# Side-chain edits in a minibinder against a zinc/iron-chelating domain-containing protein

The target was a zinc/iron-chelating domain-containing protein from Gammaproteobacteria.

Target sequence: MEDKHKPVSKPRPCGDCSLCCDGWVKTNVNGHAIDVGQPCPYSSGHNCTIHESRPEDPCRIFYCGWTEPNSRLPEWMKPSKSGVIVITGRSSWRGRPVDMLVSTGNDIDKRVMNWFQKQALKERRPFVFQSNEQWFGFGPPEFQQGVREKGHLLFEK

Starting binder sequence: SREKAIERLAKLLKRALDGDDDDDMEEFMQELYQYLENMSPEEQKEFIKQLSKDYNYGYDEDETIIYYIFKIN

Nothing was measured in the laboratory: every structure and every outcome was a computed prediction.

## The strand and the loop before it

The first mutant changed the binder's Ile65 to Met, Ile66 to Lys, Tyr68 to Ile and Ile72 to Glu. Ile65 and Ile66, in the loop, only grazed the target. Tyr68, on the strand, paired its backbone with target Gly139 and lay against Pro140 and Pro141, while Ile72 nestled among Val128, Trp135, Phe136, Val147 and Phe155. (All residues numbered above 73 are the target's.) This binder was predicted to stick far worse than the starting design, which remained the current lead. No reliable pose emerged. A charge at the hydrophobic site of Ile72 was a plausible cause, though not an isolated one.

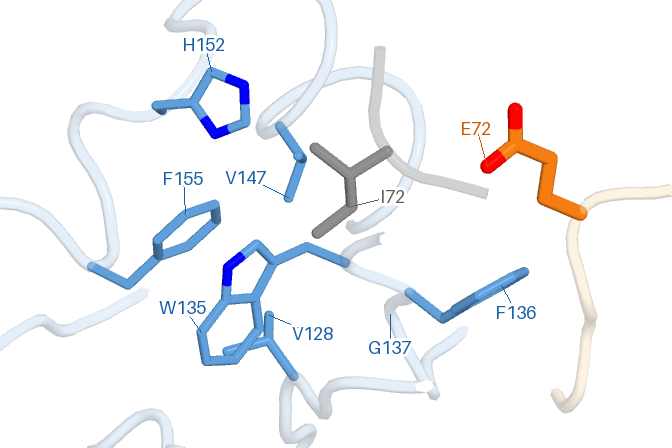
Ile72 to Glu, laid onto the earlier pose near target Val128, Trp135 and Phe136, with the old side chain gray, the new one orange and target residues blue. In every panel, a dashed line is a polar contact in that particular model; the text counts only contacts that most of the models share.

Next came Lys49 to Arg, Thr64 to Ser and Ile65 to Pro. Lys49, on the third helix, formed a salt bridge with target Glu142; Thr64 hydrogen-bonded to that glutamate and touched Pro140; Ile65 skimmed Leu121. The edits compromised predicted affinity. Ser64 and Pro65 made backbone hydrogen bonds with Glu142 and Arg124, respectively, but Arg49 found no steady partner and binder Glu63 exchanged its bridge to Arg124 for one to Arg94. The rearrangement apparently cost more than it returned.

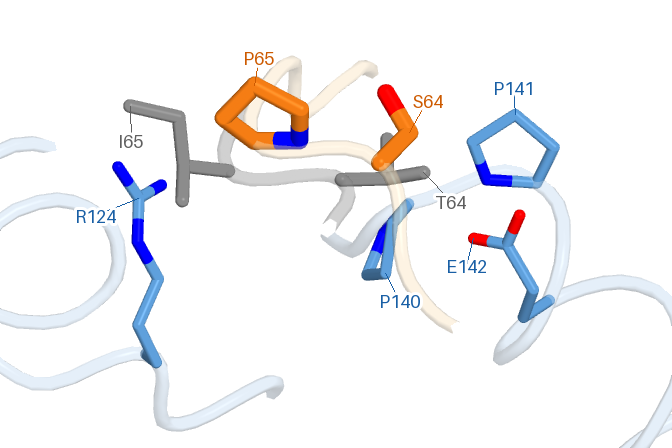
Thr64 to Ser and Ile65 to Pro, with target Arg124, Pro140, Pro141 and Glu142.

Another mutant combined Tyr67 to Gln, Tyr68 to Pro and Ile72 to Asn. Tyr67 lay among target Ala120, Leu121, Pro126, Phe138 and Pro140, hydrogen-bonding to the backbone of Arg124 and Arg125, while Tyr68 and Ile72 paired with the target's strand. Modelled association was strongly disfavored relative to the current lead. The binder could not be placed with confidence, probably because large nonpolar surfaces were removed and proline lacks the amide hydrogen used in strand pairing.

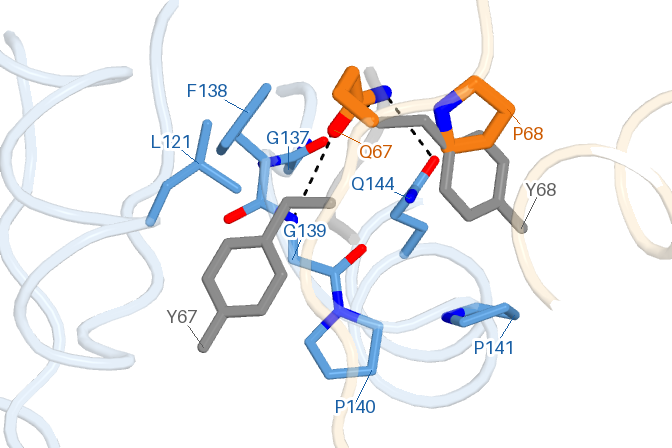
Tyr67 to Gln and Tyr68 to Pro, with target Leu121, Phe138, Gly139 and Pro140.

Glu63 to Asp and Tyr67 to Ile altered the loop's salt bridges to target Arg96 and Arg124 together with the pocket-filling tyrosine. This form was predicted to perform worse than the current lead. Asp63 made no lasting contact, and Ile67 merely brushed Leu121, Phe138 and Gly139. Both side chains were probably too short, and isoleucine also lacked the tyrosine's hydroxyl.

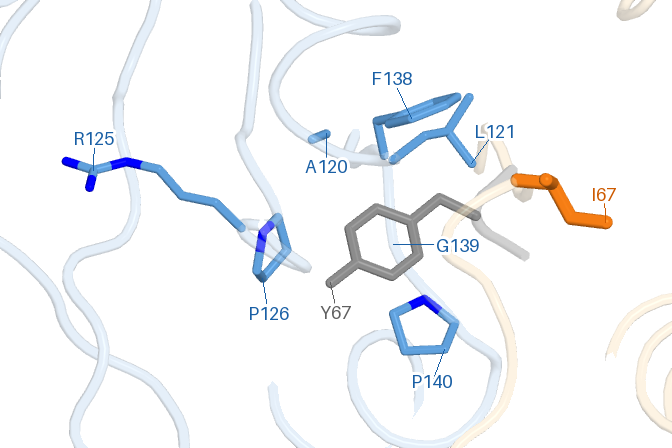
Tyr67 to Ile, with target Ala120, Leu121, Pro126 and Phe138.

## The end of the first helix

Ala16 to Asp and Gly19 to Glu replaced small binder residues whose backbones hydrogen-bonded to target Lys118. The expected effect was a looser hold. The binder shifted, neither acid engaged the target, and binder Leu17 and Met25 lost packing on the target's helix. Opposite charge was apparently no substitute for a close backbone approach to the lysine.

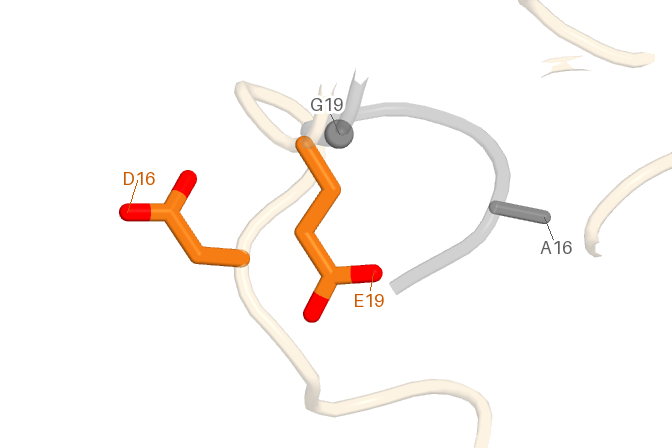
Gly19 to Glu and Ala16 to Asp, with the old binder laid onto the new pose and no target residue close enough to be drawn.

Ala16 to Leu was paired with Lys49 to Arg, changing partners of target Lys118 and Glu142. With these edits, the predicted complex was weaker. Leu16 packed on Lys118 in place of the hydrogen bond, binder Leu17 left Leu121, and Arg49 rested on Pro141 without a salt bridge. Nonpolar contact seemingly did not repay the polar losses.

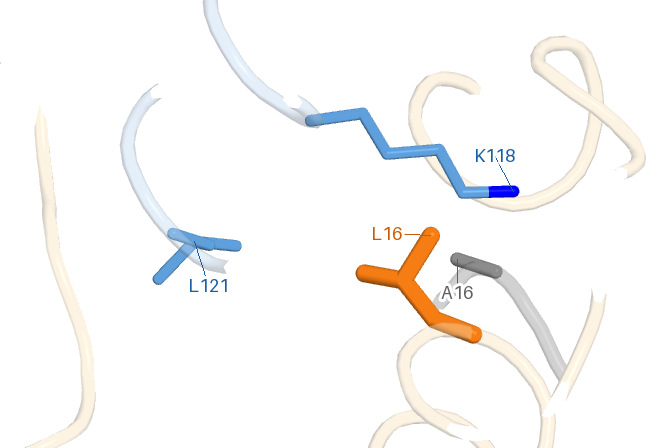
Ala16 to Leu, with target Lys118 and Leu121.

Ala16 to Gly came with Asp20 to Glu, at a loop position that only skirted the Lys118 bonded by Ala16. This binder was predicted to stick worse than the current lead. Both new residues made marginal contact with Lys118, and binder Met25 lost Gln117. Glycine's flexibility may have loosened the helix end that presented the backbone to the lysine.

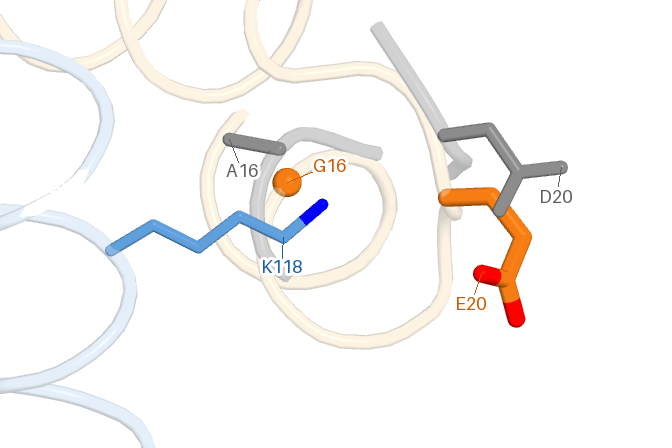
Ala16 to Gly and Asp20 to Glu, with target Lys118.

## The strand and its neighboring helices

Ile66 to Val and Ile69 to Val each removed one carbon. Ile66 lay at the margin of the interface, whereas Ile69 packed from the strand onto target Phe129, Phe136 and Phe138. The pair boosted predicted affinity, and this mutant became the current lead. Val69 kept the same aromatic partners and Val66 stayed peripheral. Valine suits a strand and a hydrophobic surface, but the contacts did not explain the gain.

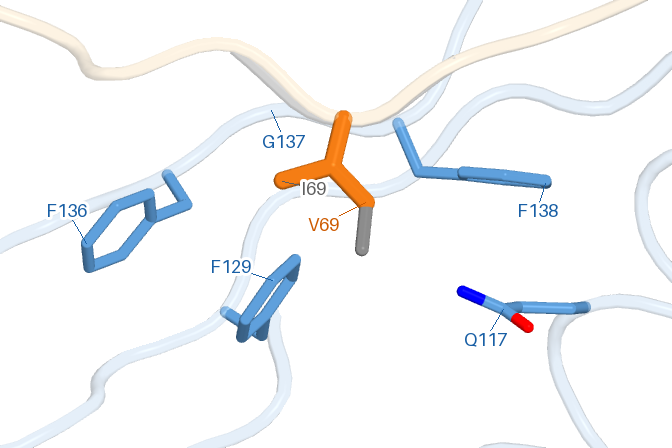
Ile69 to Val, with target Phe129, Phe136 and Phe138.

On that background came Lys45 to Ala, Lys49 to Arg and Lys71 to Pro. These lysines had, respectively, touched target Pro141, bridged to Glu142, and lain on Gln134 and Phe136. Computed association was favored over the current lead, and all three edits were carried forward. Ala45 still touched Pro141, Arg49 this time held the salt bridge, and Pro71 packed on Phe136. Proline may have stiffened the strand between the backbone-paired Phe70 and Ile72, although no edit could be credited alone.

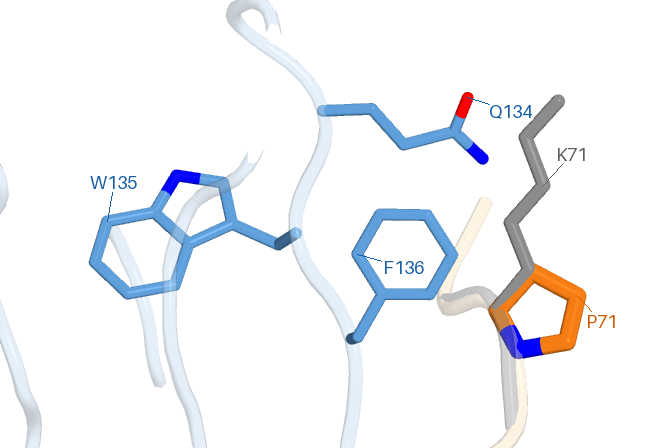
Lys71 to Pro, with target Gln134, Trp135 and Phe136.

The following mutant carried Leu17 to Glu, Tyr59 to Leu, Val69 to Thr and Phe70 to Val. Leu17 had packed on target Leu121, Tyr59 on Arg124, Val69 on the phenylalanine cluster, and Phe70 on Gly137, Phe143 and Gln144. It was predicted to perform far worse than the current lead. Glu17 and Leu59 disengaged, Thr69 lost Phe138, and Val70 lost Phe143 while keeping its backbone pairing. Strand pairing thus seemed insufficient without the surrounding hydrophobic packing.

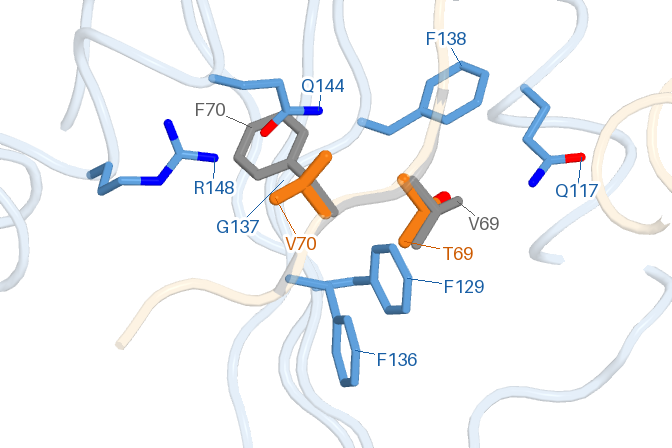
Phe70 to Val and Val69 to Thr, with target Phe129, Phe136, Phe138 and Gln144.

## The second helix and the loops

Asp22 to Leu, Met25 to Ile and Asp62 to Gly were tested together. On the second helix, Asp22 grazed target Asn114 and Met25 spanned Asn114, Gln117, Lys118 and Leu121; Asp62, in the loop, had no steady partner. The predicted hold was neither tighter nor looser, so the current lead stayed. Leu22 packed on Asn114 and Trp115, Ile25 retained only Asn114 and Lys118, and Gly62 remained free. The trade in packing appeared to matter little.

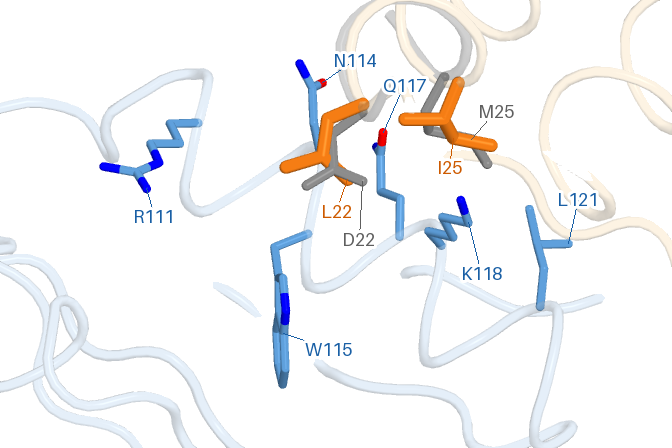
Met25 to Ile and Asp22 to Leu, with target Asn114, Trp115, Lys118 and Leu121.

Asp22 to Leu was then joined by Ile65 to Pro, at a loop residue skimming target Leu121 and Arg124. The modelled complex was essentially no different. Leu22 again reached Asn114 and Trp115, and Pro65 stayed marginal, suggesting that extra packing beside Trp115 bought little.

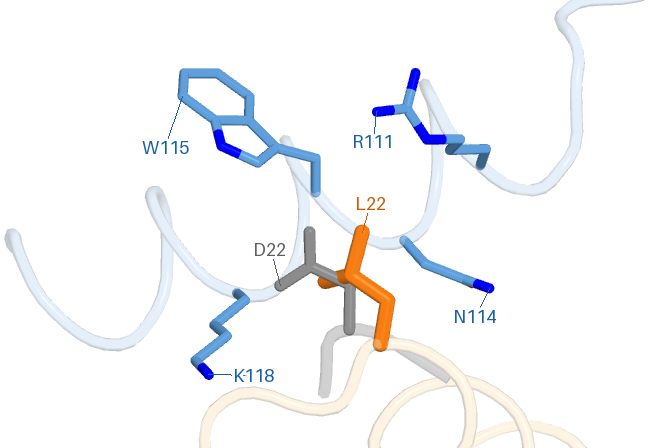
Asp22 to Leu, with target Asn114 and Trp115.

Asp22 to Leu, Met25 to Ile and Ile65 to Pro revisited the same contacts along the target's helix. This binder was expected to stick about as well as the current lead, which was retained. Ile25 again gave up Gln117 and Leu121. Comparison with the preceding mutant implied that the methionine's longer reach was dispensable on this background.

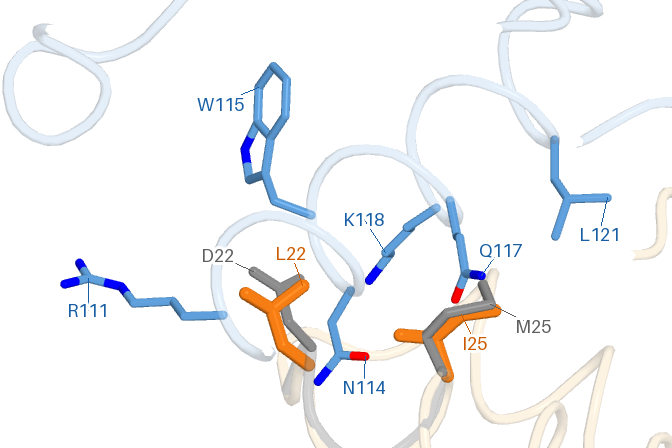
Met25 to Ile and Asp22 to Leu, with target Asn114, Trp115, Gln117 and Lys118.

Met25 to Ile was next combined with Thr64 to Ser, altering both the helix contact and the loop residue that touched target Pro140 and Glu142. The pair severely compromised predicted affinity. The pose shifted: Ile25 ended up grazing Pro141, Ser64 detached, and binder Glu26 lost its salt bridge to Lys110. Why such conservative edits moved the binder was unclear.

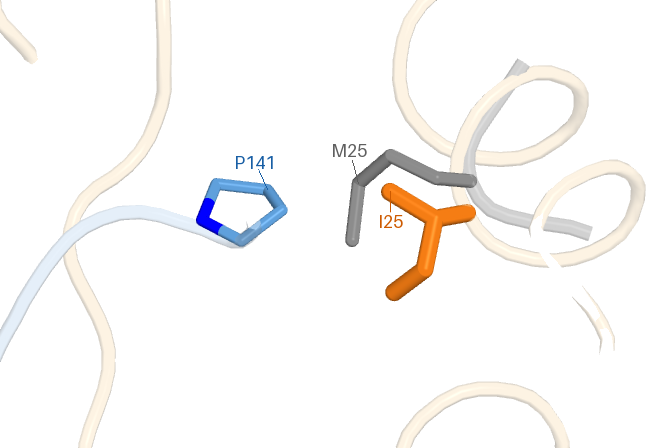
Met25 to Ile near target Pro141, with the old binder laid onto the new pose.

Glu63 to Gln, Ile65 to Arg and Tyr67 to Ala changed the loop's salt bridge to target Arg96, a glancing contact with Arg124, and the ring in the pocket. Predicted association was heavily disfavored relative to the current lead. No dependable pose was found. Emptying the pocket and making the loop more positive beside target arginines probably both contributed.

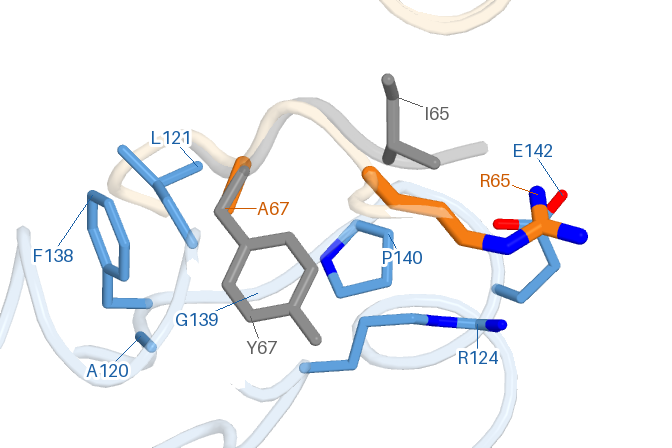
Tyr67 to Ala and Ile65 to Arg, with target Leu121, Arg124, Phe138 and Pro140.

Asp20 to Gln accompanied Glu26 to Asp. Asp20 lay at the fringe of target Lys118, while Glu26 bridged to Lys110 and hydrogen-bonded to Asn114. This form was computed to perform far worse than the current lead. Neither new residue held a contact, and the binder moved, breaking the bonds from Ala16 and Gly19 to Lys118. Aspartate may have been too short to anchor the helix, though the charge lost at position 20 could also have mattered.

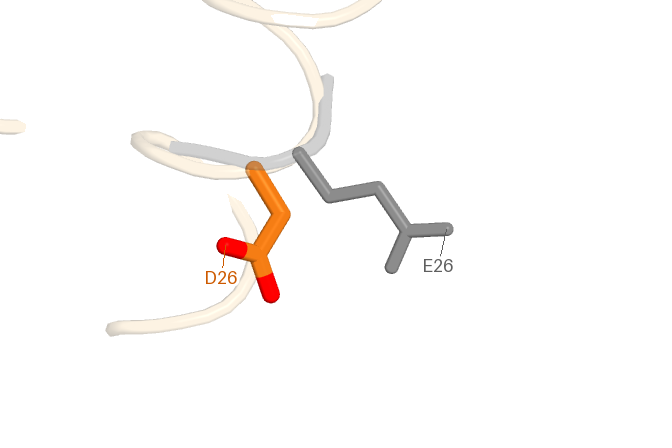
Glu26 to Asp, with the old binder laid onto the new pose and no target residue close enough to be drawn.

Glu63 to Arg and Tyr67 to Thr replaced the acid facing target Arg96 and Arg124 and, again, the pocket tyrosine. The predicted hold was much looser. Arg63 brought a like charge close to Arg124. Thr67 touched Leu121 and Phe138 through Pro140 but missed Ala120, Pro126 and the hydrogen bonds to the target's backbone. Repulsion and an underfilled pocket were the likely causes.

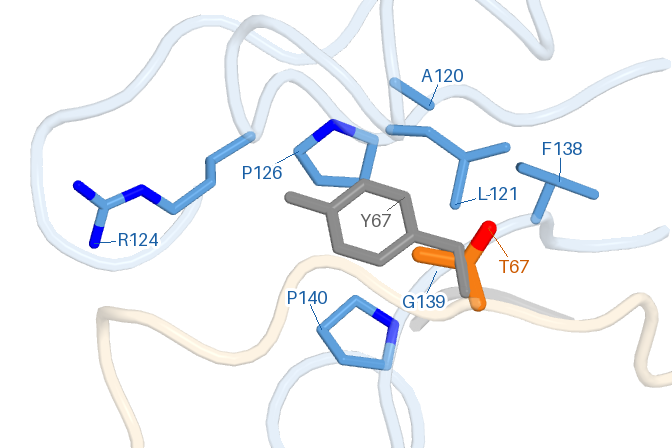
Tyr67 to Thr, with target Leu121, Arg124, Pro126 and Phe138.

Another mutant brought together Met25 to Ile, Asn56 to Asp, Thr64 to Ser and Ile65 to Pro. Met25 had lain along the target's helix and Thr64 against Pro140 and Glu142; Ile65 was peripheral and Asn56 unengaged. The predicted complex was tighter, making this the current lead. Ile25 packed on Asn114 and Leu121, and Ser64 bonded to Glu142 through both backbone and side chain. Binder Asp21, Asp23 and Asp62 gained hydrogen bonds to Lys118, Asn114 and Arg94, respectively. Pro65 stayed peripheral and Asp56 made no steady contact, yet adding them reversed the earlier result for Ile25 with Ser64, perhaps by shaping the loop. The benefit appeared to depend on the combination.

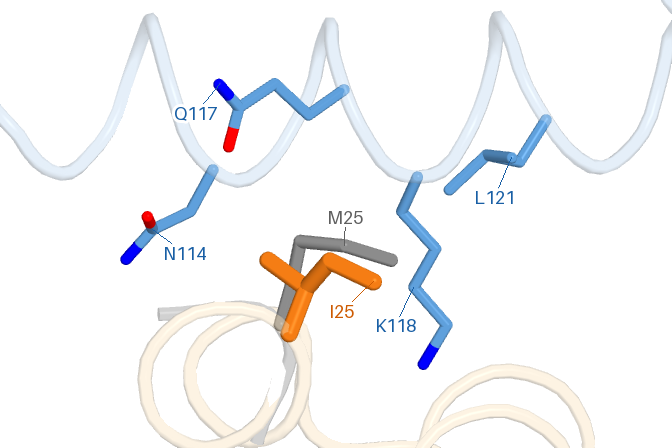
Met25 to Ile, with target Asn114, Gln117, Lys118 and Leu121.

Leu17 to Trp, Ser64 to Glu and Pro71 to Phe enlarged residues that met target Leu121, Glu142 and Phe136, respectively. This binder was predicted to stick far worse than the current lead. It had no trustworthy pose. Glu64 may have repelled Glu142, and the larger rings may have crowded their sites.

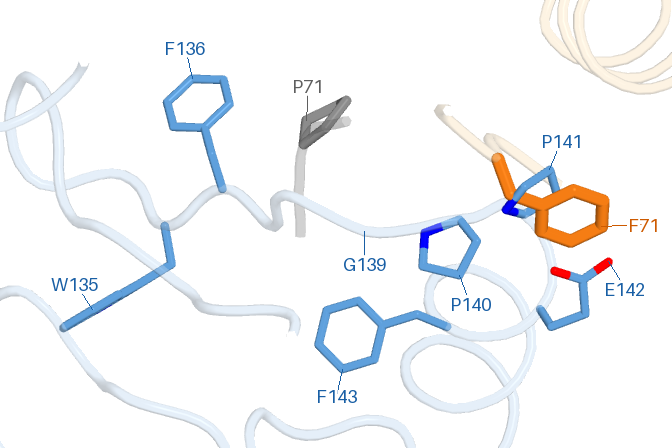
Pro71 to Phe, laid onto the earlier pose near target Trp135 and Phe136.

## What the target favors in a binder

The best design carried Ile25, Ala45, Arg49, Asp56, Ser64, Pro65, Val66, Val69 and Pro71. It had a confidently modelled interface and was predicted to bind far better than the starting design.

Final binder sequence: SREKAIERLAKLLKRALDGDDDDDIEEFMQELYQYLENMSPEEQAEFIRQLSKDYDYGYDEDESPVYYVFPIN

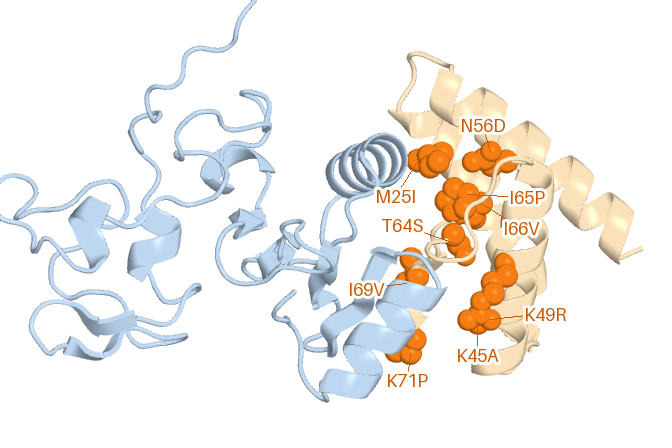
The final complex, with the target pale blue, the binder pale orange and side chains that differ from the start as orange spheres.

The predictions favored a binder strand paired with target Trp135, Gly137 and Gly139 and backed by hydrophobic side chains: Tyr68 on Pro140 and Pro141, a compact Val69 on the phenylalanine cluster, Phe70 on Phe143, and Ile72 beside Val128 and Trp135. Tyr67 supplied both a ring for the pocket and a hydroxyl for the target's backbone, and every mutant replacing it fared worse. Proline was accommodated at binder positions 65 and 71.

Around this core, the models favored Ala16 and Gly19 presenting backbone to target Lys118, Leu17 against Leu121, a nonpolar residue at position 25, and full-length glutamates at 26 and 63 facing Lys110 and Arg96. Target Glu142 was best met by a basic residue at 49 and a small hydroxyl side chain at 64. Because edits came in groups, these preferences remained inferences. The predictions argued against polar or charged replacements at the hydrophobic anchors, shortened glutamates, and like charges beside target Arg124 or Glu142.